# Fitting a nanobody to a Holospora methyltransferase

The nanobody covers one face of a helix and the neighbouring loops on methylated-DNA--[protein]-cysteine S-methyltransferase from Holospora. This surface mixes nonpolar side chains with charged ones, mostly acidic, and the binder reaches it through CDR1 and CDR3.

Target sequence: MNSVFDLNKIFLHSDKISDEGVYRQSLKASWIDTKLGPMIAISDETNLYLLEFADGKGLKRKIERLKRATKAVIIQKSTALIESVALELEFYFDRKIRQFMTPLHFLGSLFQNLVYEELMRIPYGQTRNYKAQASALGKSKAYRAVANANAANQFSIIVPCHRVINSNGALGGYSGGITRKQWLINHERCHV

Starting nanobody: QVQLVESGGGLVQAGGSLRLACIASGRRVSLLNKAWFRQAPGKEREFVAAIASSDGETYYGESVKGRFTISRDNAKNTVYLQMNRLKPEDTAVYFCAASPVAARLLRDPRYIHFWGQGTQVTVSS

Predicted structure:
Amino acid sequence: MNSVFDLNKIFLHSDKISDEGVYRQSLKASWIDTKLGPMIAISDETNLYLLEFADGKGLKRKIERLKRATKAVIIQKSTALIESVALELEFYFDRKIRQFMTPLHFLGSLFQNLVYEELMRIPYGQTRNYKAQASALGKSKAYRAVANANAANQFSIIVPCHRVINSNGALGGYSGGITRKQWLINHERCHV
Amino acid sequence: QVQLVESGGGLVQAGGSLRLACIASGRRVSLLNKAWFRQAPGKEREFVAAIASSDGETYYGESVKGRFTISRDNAKNTVYLQMNRLKPEDTAVYFCAASPVAARLLRDPRYIHFWGQGTQVTVSS
């Protein structure tokens, strides 16, 4: 099981960063307490790079991918962007906003980014099935690749992969777990 | 429900001054960063000024810097725009805006979650 202590082994504390590492990109990570449990957010000064549940499936793999893609050190420190998304999450859970505006930095391939763009077109309070998602992309035979892209989502809640379910109505998988997926779907439907 | 209500618009002679107010109401509105935008006929909305809810740091559009001042009264959930040395080019509908997104990012209207109805400011030559 992923835990807060396990994730802290990946991060460097800000007071231990050598200035002689000037060639490394620096990202900042902090925890956000939410109604659905703690989340980890990673950003620079302009974009969010990750938002995921602290006990989410595949979190360690997503962080390692992020480190490889950016060649960044990750420092445990908050940023104005992390504080902004934390406040957006509070308003989302309080049913005051339906949309997130914090800027995002996508690491995905061209195909993955098309999947995420299609996810963001699914309206608040609605769902789609995986087959419909693949068809909307013109890739009806690539259903497994679409599902894999959904699982690689950097931004739980904000990029709404929780809105995609199986064609038979079963929830399917979710990085934060099926209970959270059902909660998010119900939360949005009750607000509509 | 978060609501933003502007007041203080009107007709003013060039070189004059005007003060706009925006009263925010609703749950947790004191946490929202606030901004002013303006829109002249046939043009896109233009950033005017923003103020951070946390520390009161201010940001200004280049066309108004030095002439306009954004300020707040947290007890009244009110944000003000003091407009001095007004020019005919300042004629526009002025909109109050609010967002949980950091104030320095609010120059871009895509980051605004809540908009007021707007108040007309007309500067005659």
């Amino acid at each position: 099981m992923n835990s807060v202590f396990d994730l802290n082994k990946i991060f460097l504390h800000s007071d231990k960063i050598s200035d002689e590492g000037v060639y490394r990109q620096s990202l900042k990570a902090s925890w956000i307490d939410t109604k659905l449990g703690p989340m980890i957010a990673i950003s620079d000064e302009t974009n969010l790079y990750l938002l995921e549940f602290a006990d989410g499936k595949g979190l360690k793999r997503k962080i390692e991918r992020l480190k490889r893609a950016t060649k960044a050190v990750i420092i445990q420190k908050s940023t104005a962007l992390i504080e902004s998304v934390a406040l957006e999450l509070e308003f989302y859970f309080d049913r005051k906003i339906r949309q997130f505006m914090t800027p995002l930095h996508f690491l995905g391939s061209l195909f993955q980014n098309l999947v995420y763009e299609e996810l963001m077109r699914i309206p608040y309070g609605q769902t789609r099935n995986y087959k419909a998602q693949a068809s909307a992309l013109g890739k009806s035979k690539a259903y497994r690749a679409v599902a894999n892209a959904n699982a690689a989502n950097q931004f739980s809640i904000i990029v709404p992969c929780h809105r995609v379910i199986n064609s038979n109505g079963a929830l399917g998988g979710y990085s934060g777990g099926i209970t959270r997926k059902q909660w998010l779907i119900n939360h949005e439907r009750c607000h509509v | 429900q978060v609501q933003l209500v502007e007041s203080g618009g009107g007709l003013v002679q060039a070189g004059g001054s005007l003060r706009l107010a925006c009263i925010a109401s609703g749950r947790r509105v004191s946490l929202l960063n606030k901004a002013w935008f303006r829109q002249a006929p046939g043009k896109e909305r233009e950033f005017v000024a923003a103020i951070a809810s946390s520390d009161g740091e201010t940001y200004y559009g280049e066309s108004v810097k030095g002439r306009f001042t954004i300020s707040r009264d947290n007890a009244k959930n009110t944000v003000y725009l003091q407009m001095n040395r007004l020019k005919p080019e300042d004629t526009a509908v002025y909109f109050c805006a609010a967002s949980p997104v950091a104030a320095r990012l609010l120059r871009d209207p895509r980051y605004i979650h809540f908009w007021g109805q707007g108040t007309q400011v007309t500067v005659s030559s």

All structures and outcomes here are computed predictions, not measurements. Residues are numbered sequentially along each chain, without an antibody numbering scheme. Each step mutates the baseline, the best binder so far, and is compared with it.

## 1. Val101Leu and Leu105Phe

In CDR3, Val101 rests against target Met101, and Leu105 against target Pro103. The double mutant is predicted to bind more tightly and becomes the baseline.

Both contacts remain, while Leu101 also reaches target Glu88 and Phe105 reaches target Leu81. The larger nonpolar side chains probably cover more surface, though their contributions cannot be separated. Binder His113 loses a hydrogen bond to the backbone of target Gln99.

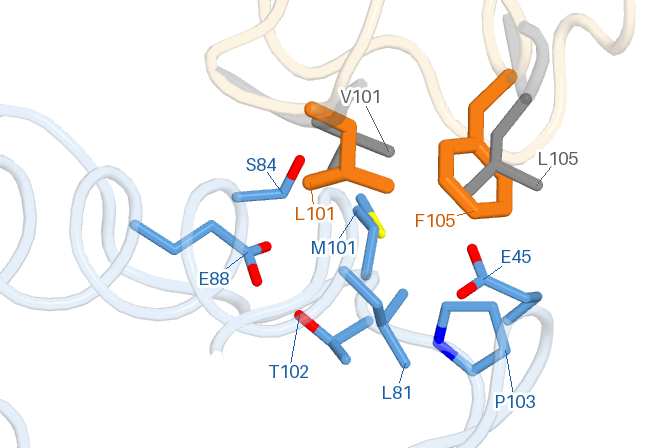
Val101Leu and Leu105Phe near target Leu81, Glu88, Met101 and Pro103, with old side chains gray, new ones orange and target residues blue. The close-ups each come from a single predicted structure, whose polar contacts are dashed; the text follows the consensus of the predictions, so the two can differ.

## 2. Leu32Val and Tyr111Leu

Leu32 in CDR1 touches target Phe91, while Tyr111 in CDR3 spans target Met101 and Pro103. Computed binding goes down, so the baseline stays.

Val32 still meets Phe91, but Leu111 keeps only Met101. Losing the ring's reach may matter, although the shorter residue at 32 could also contribute.

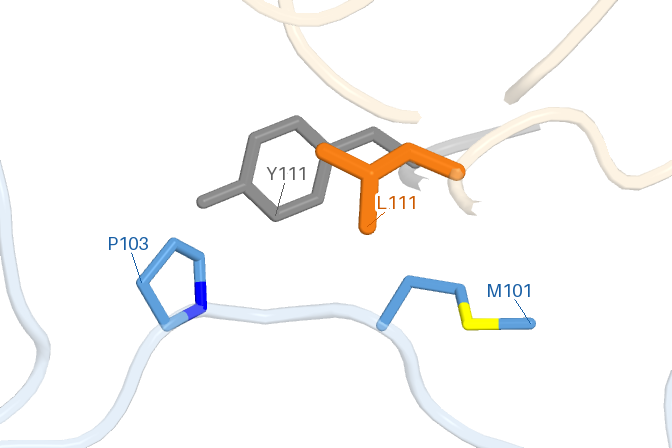
Tyr111Leu beside target Met101 and Pro103.

## 3. Leu32Val and His113Glu

The same shortening beside target Phe91 is paired with a mutation of CDR3's His113, which hydrogen-bonds to target Glu88 and lies against Ile97 and Met101. The modelled interface deteriorates sharply, and the pair is dropped.

No reliable binding pose emerges. Val32 allowed one in step 2, so suspicion falls on Glu113, which would put a negative charge beside Glu88.

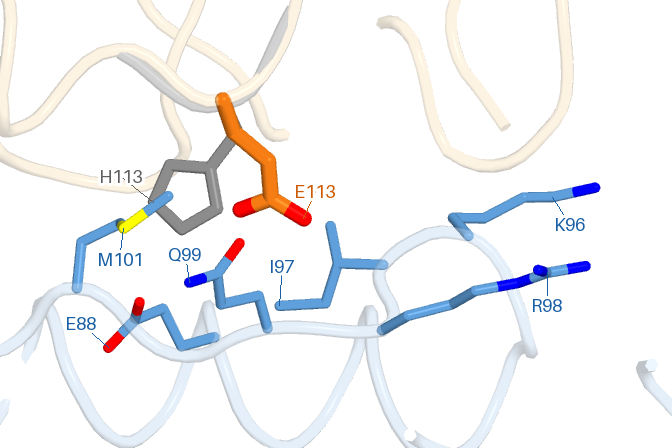
His113Glu overlaid on the earlier pose, near target Glu88, Ile97 and Met101.

## 4. Phe105Lys and His113Arg

Positive charges replace Phe105, which covers target Leu81 and Pro103, and His113, the partner of target Glu88. This variant is expected to be a much weaker binder and is set aside.

Its position on the target is uncertain. Arginine could in principle pair with Glu88, but either long, charged side chain may fit poorly where a ring lay.

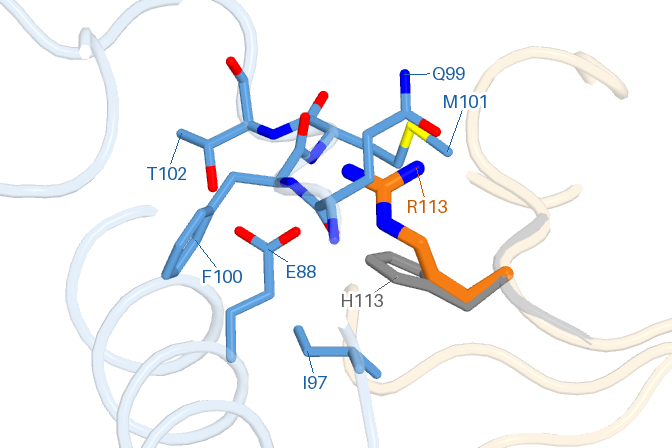
His113Arg superimposed on the earlier pose, near target Glu88, Ile97 and Met101.

## 5. Arg110Tyr and Phe114Met

In CDR3, Arg110 only grazes target Met101, whereas Phe114 sits against target Ile97. The modelled interaction gets far weaker, and neither mutation is kept.

There is no dependable pose to inspect. Phe114 had the firmer contact, making its loss the likelier cause, but this pair cannot settle that.

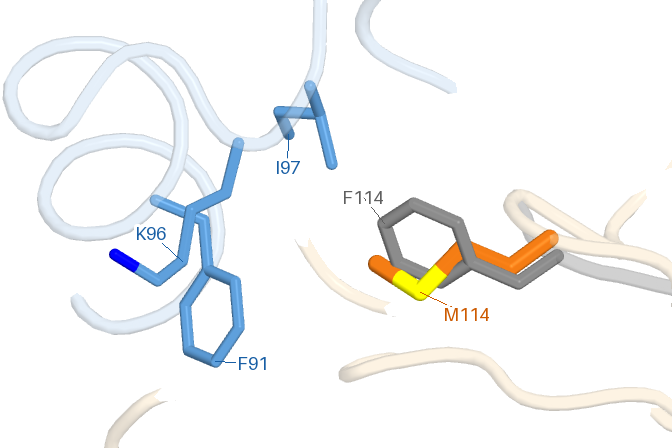
Phe114Met beside target Phe91, Lys96 and Ile97.

## 6. Leu32Tyr and His113Asn

Leu32, next to target Phe91, becomes aromatic, and His113, next to target Glu88, becomes a small amide. Computed binding falls steeply, leaving the baseline unchanged.

The binder has no convincing placement. Tyrosine may crowd Phe91, or asparagine may fail to replace histidine's packing.

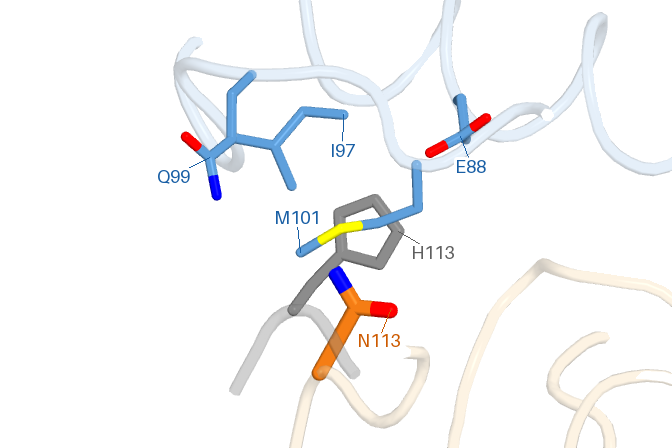
His113Asn near target Glu88, Ile97 and Met101.

## 7. Leu32Tyr and Phe105Met

Tyrosine again replaces the leucine touching target Phe91, while methionine replaces the ring on target Leu81 and Pro103. The variant is predicted to bind much more weakly and is discarded.

The pose is again unresolved. Tyr32 is shared with step 6, hinting that bulk is unwelcome there, though it is never tested alone.

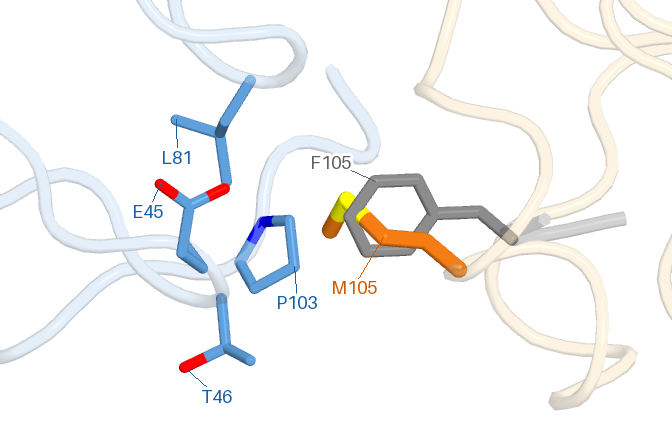
Phe105Met near target Leu81 and Pro103.

## 8. Leu101Asn

Binder Leu101 lies against target Glu88 and Met101. With asparagine there, the modelled interface deteriorates severely, so leucine stays.

No trustworthy pose remains. The two side chains are similar in size, which suggests that this spot needs the nonpolar character that leucine and the original valine share.

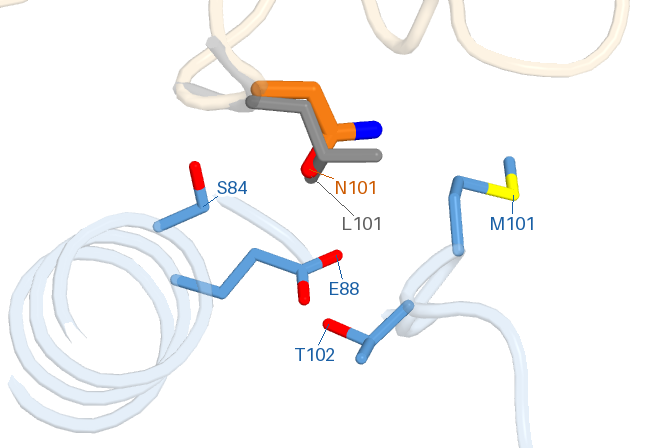
Leu101Asn placed on the earlier pose, near target Ser84, Glu88 and Met101.

## 9. Leu31Arg and Pro109Glu

Leu31 in CDR1 touches target Leu87, while Pro109 in CDR3 has no consistent target contact. Computed binding goes up, and both mutations join the baseline.

Arg31 keeps the Leu87 contact and adds a salt bridge to target Glu90, and binder Arg28 gains one to target Asp94. Arginine's hydrocarbon stem and charged tip plausibly suit this mixed patch. Glu109 finds no steady partner, but an indirect contribution cannot be excluded.

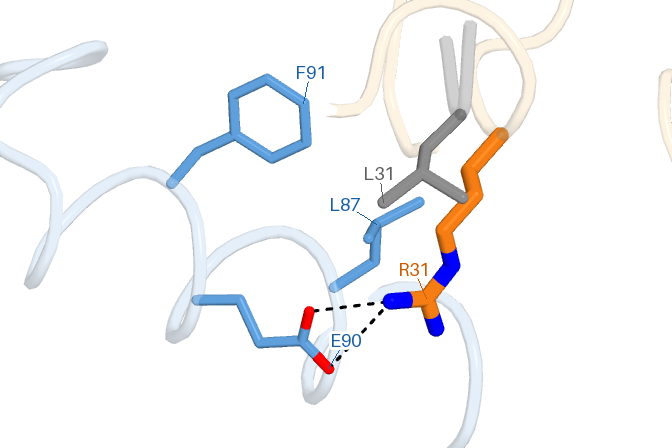
Leu31Arg beside target Leu87, Glu90 and Phe91.

## 10. Phe105Tyr

This step adds a hydroxyl to the ring resting on target Leu81 and Pro103. The result is expected to be a weaker binder, and phenylalanine is retained.

Tyr105 preserves the packing and even hydrogen-bonds to the backbone of target Glu45 and Thr46, so the contacts do not explain the decline. Perhaps the new bonds fail to repay the cost of stripping water from the hydroxyl.

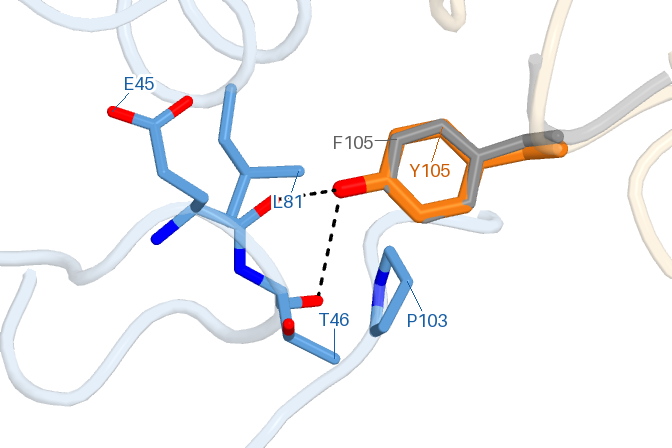
Phe105Tyr among target Glu45, Thr46, Leu81 and Pro103.

## 11. Phe114Met

Phe114, which now touches both target Phe91 and Ile97, is mutated alone. The modelled interaction weakens drastically, and the baseline holds.

No credible pose is found, so this mutation could by itself account for step 5. A flexible nonpolar chain apparently cannot stand in for the flat ring.

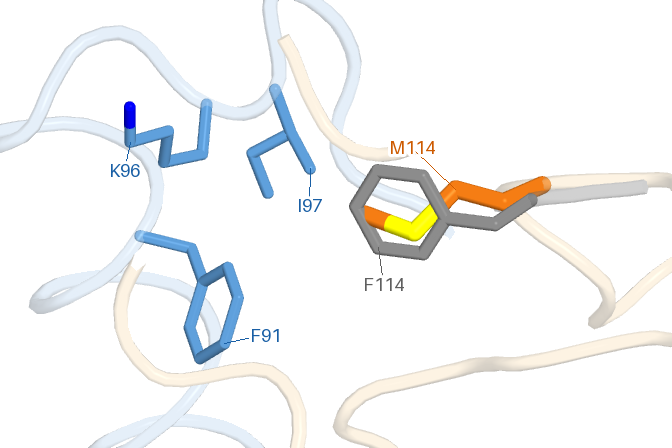
Phe114Met near target Phe91, Lys96 and Ile97.

## 12. His113Leu

His113 hydrogen-bonds to target Glu88 while packing against it, Ile97 and Met101. The leucine variant is predicted to bind far more weakly and is not kept.

Its placement is unreliable. Leucine offers nonpolar surface but no side-chain hydrogen bond, suggesting that packing alone is insufficient here.

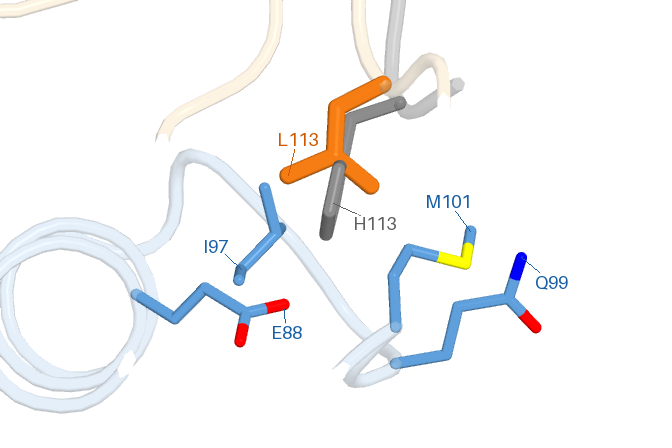
His113Leu beside target Glu88, Ile97 and Met101.

## 13. Phe105Ala and His113Tyr

Alanine removes the ring on target Leu81 and Pro103, while tyrosine enlarges the one beside target Glu88. Computed binding drops sharply, and both are dropped.

With no settled pose, the cause is ambiguous: Ala105 may leave a gap, and Tyr113 may be too long for histidine's site.

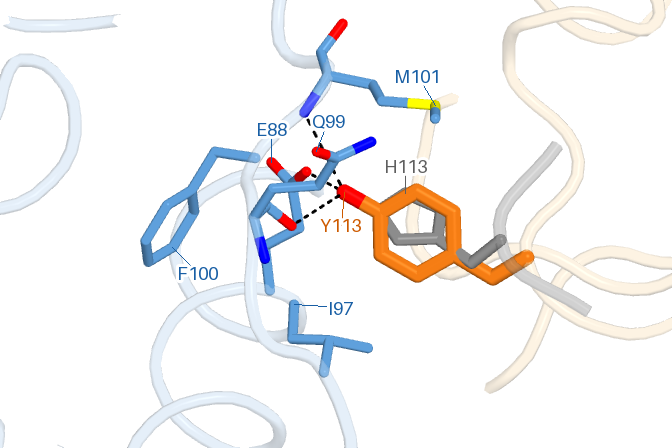
His113Tyr near target Glu88, Ile97, Phe100 and Met101.

## 14. Leu101Arg and Phe114Gln

Polar residues replace Leu101, against target Glu88 and Met101, and Phe114, against target Phe91 and Ile97. The modelled interface becomes much worse, so the baseline stands.

The pose cannot be trusted. Both positions have already proved sensitive alone, and losing either nonpolar contact could be enough.

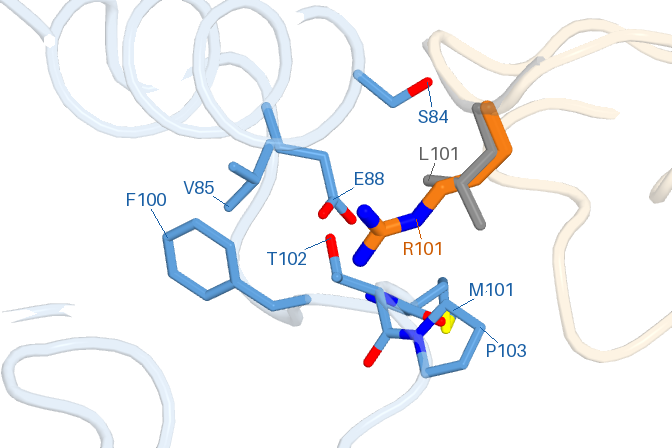
Leu101Arg overlaid on the earlier pose, near target Ser84, Glu88 and Met101.

## 15. Arg28Asp

This mutation reverses the charge of a CDR1 residue that forms salt bridges with target Glu90 and Asp94 and touches Phe91. The modelled interaction gets stronger, and Asp28 enters the baseline.

Asp28 still touches Phe91 and now pairs with target Lys96, despite lying near the like-charged Asp94. Binder Arg27 gains a backbone hydrogen bond to Lys96, and Phe105 picks up target Thr46. These gains may outweigh the lost bridges, especially as Arg31 already provides a partner for Glu90.

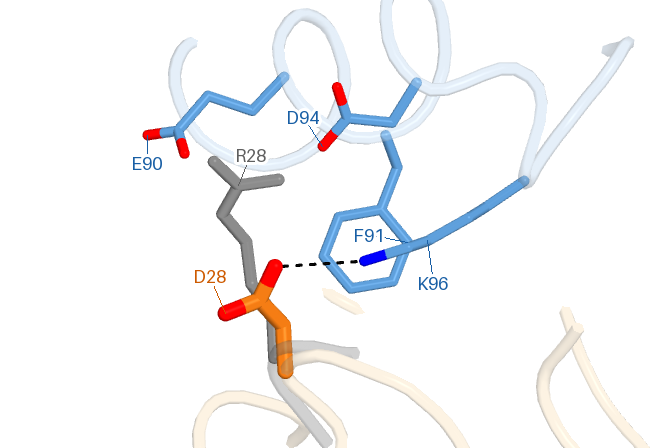
Arg28Asp among target Glu90, Phe91, Asp94 and Lys96.

## 16. Leu101Pro and Ala102Leu

Leu101 now contacts target Ser84, Glu88, Met101 and Thr102, and its CDR3 neighbour Ala102 makes a backbone hydrogen bond to Ser84. The double mutant is expected to be a far weaker binder and is set aside.

Pro101 merely brushes Ser84, Glu88 and Met101. Leu102 packs against target Ala80 and Leu81 but lacks the hydrogen bond, and binder Arg104 loses its salt bridge to target Glu45. Lost packing at 101 is a plausible cause, though either mutation could distort the loop.

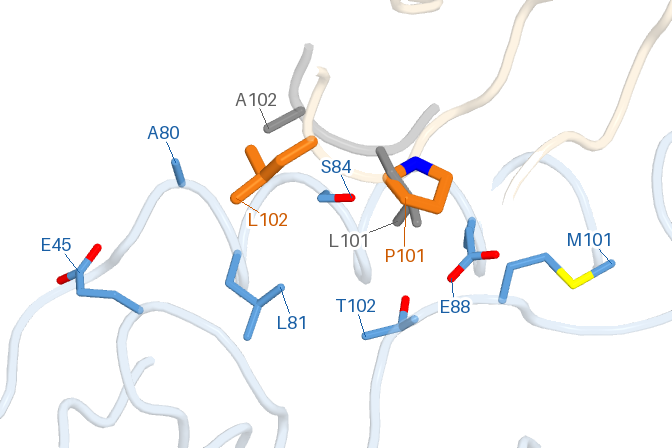
Leu101Pro and Ala102Leu near target Ala80, Leu81, Ser84, Glu88 and Met101.

## 17. Ala102Pro

Ala102, with its backbone hydrogen bond to target Ser84, is now mutated alone. The variant is predicted to bind more tightly and becomes the baseline.

Pro102 gives up that bond but nestles against target Ala80, Leu81 and Ser84. Elsewhere, His113 gains contact with target Phe100, while Asp28 comes close to the like-charged target Glu90. Proline's compact ring probably fits the helix surface and may also stiffen CDR3.

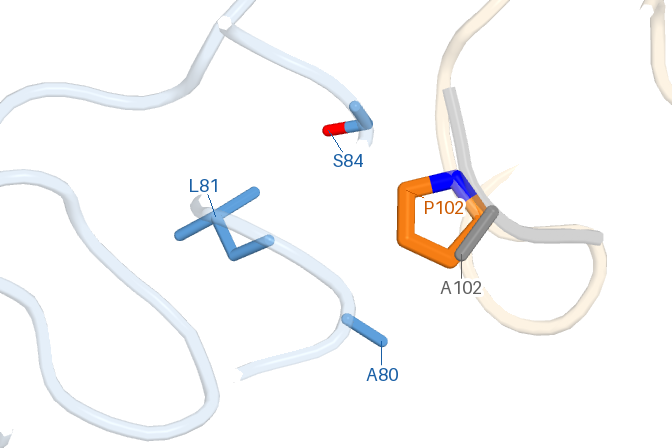
Ala102Pro beside target Ala80, Leu81 and Ser84.

## 18. Pro100Gln

Pro100 in CDR3 rests on target Leu87 and Glu88. With glutamine, computed binding goes down steeply, so proline remains.

No reliable pose is obtained. A longer, polar side chain may disrupt both the close packing and the loop's shape.

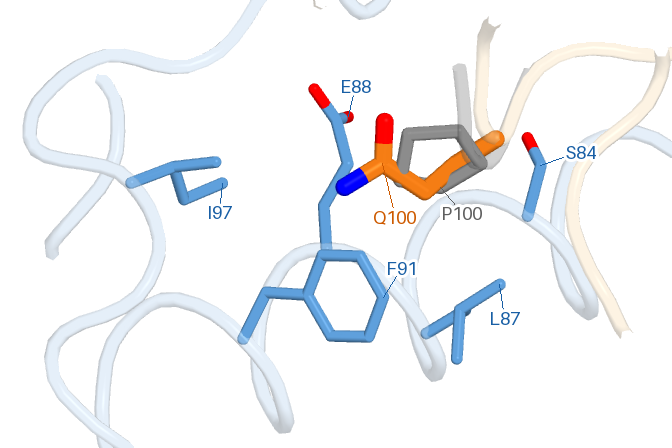
Pro100Gln near target Ser84, Leu87, Glu88 and Phe91.

## The best design

The design from step 17 is the best overall, carrying Arg28Asp, Leu31Arg, Val101Leu, Ala102Pro, Leu105Phe and Pro109Glu. It is predicted to bind much more tightly than the starting nanobody, with a confidently modelled interface.

Final sequence: QVQLVESGGGLVQAGGSLRLACIASGRDVSRLNKAWFRQAPGKEREFVAAIASSDGETYYGESVKGRFTISRDNAKNTVYLQMNRLKPEDTAVYFCAASPLPARFLRDERYIHFWGQGTQVTVSS

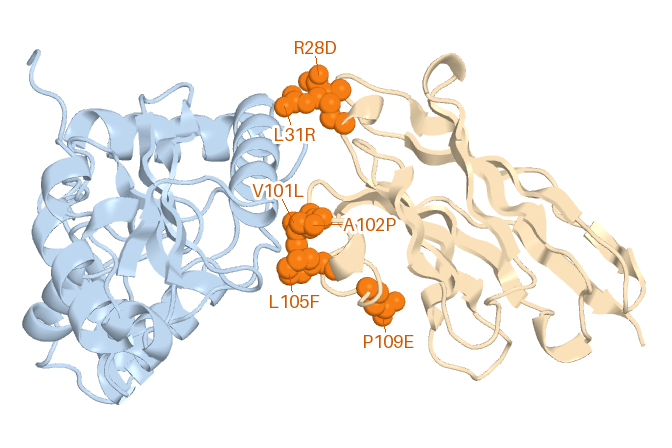
The final complex, with the target pale blue, the binder pale orange and side chains that differ from the start as orange spheres.

## What this target wants

The predictions favor a closely fitted, largely nonpolar CDR3: prolines at 100 and 102 against the target helix, leucine at 101 against target Met101, and phenylalanines at 105, on target Leu81 and Pro103, and at 114, on target Phe91 and Ile97. His113 combines packing with a hydrogen bond to target Glu88, and every variant replacing it fares far worse. Leu32 and Tyr111 also seem worth keeping, although they are only changed in pairs.

In CDR1, the predictions favor charges matched to individual neighbours: aspartate at 28 for target Lys96 and, less certainly, arginine at 31 for target Glu90. They argue against polar replacements at 100 and 101, removing the ring at 114 and adding a hydroxyl at 105. An extra hydrogen bond or salt bridge does not by itself guarantee better computed binding.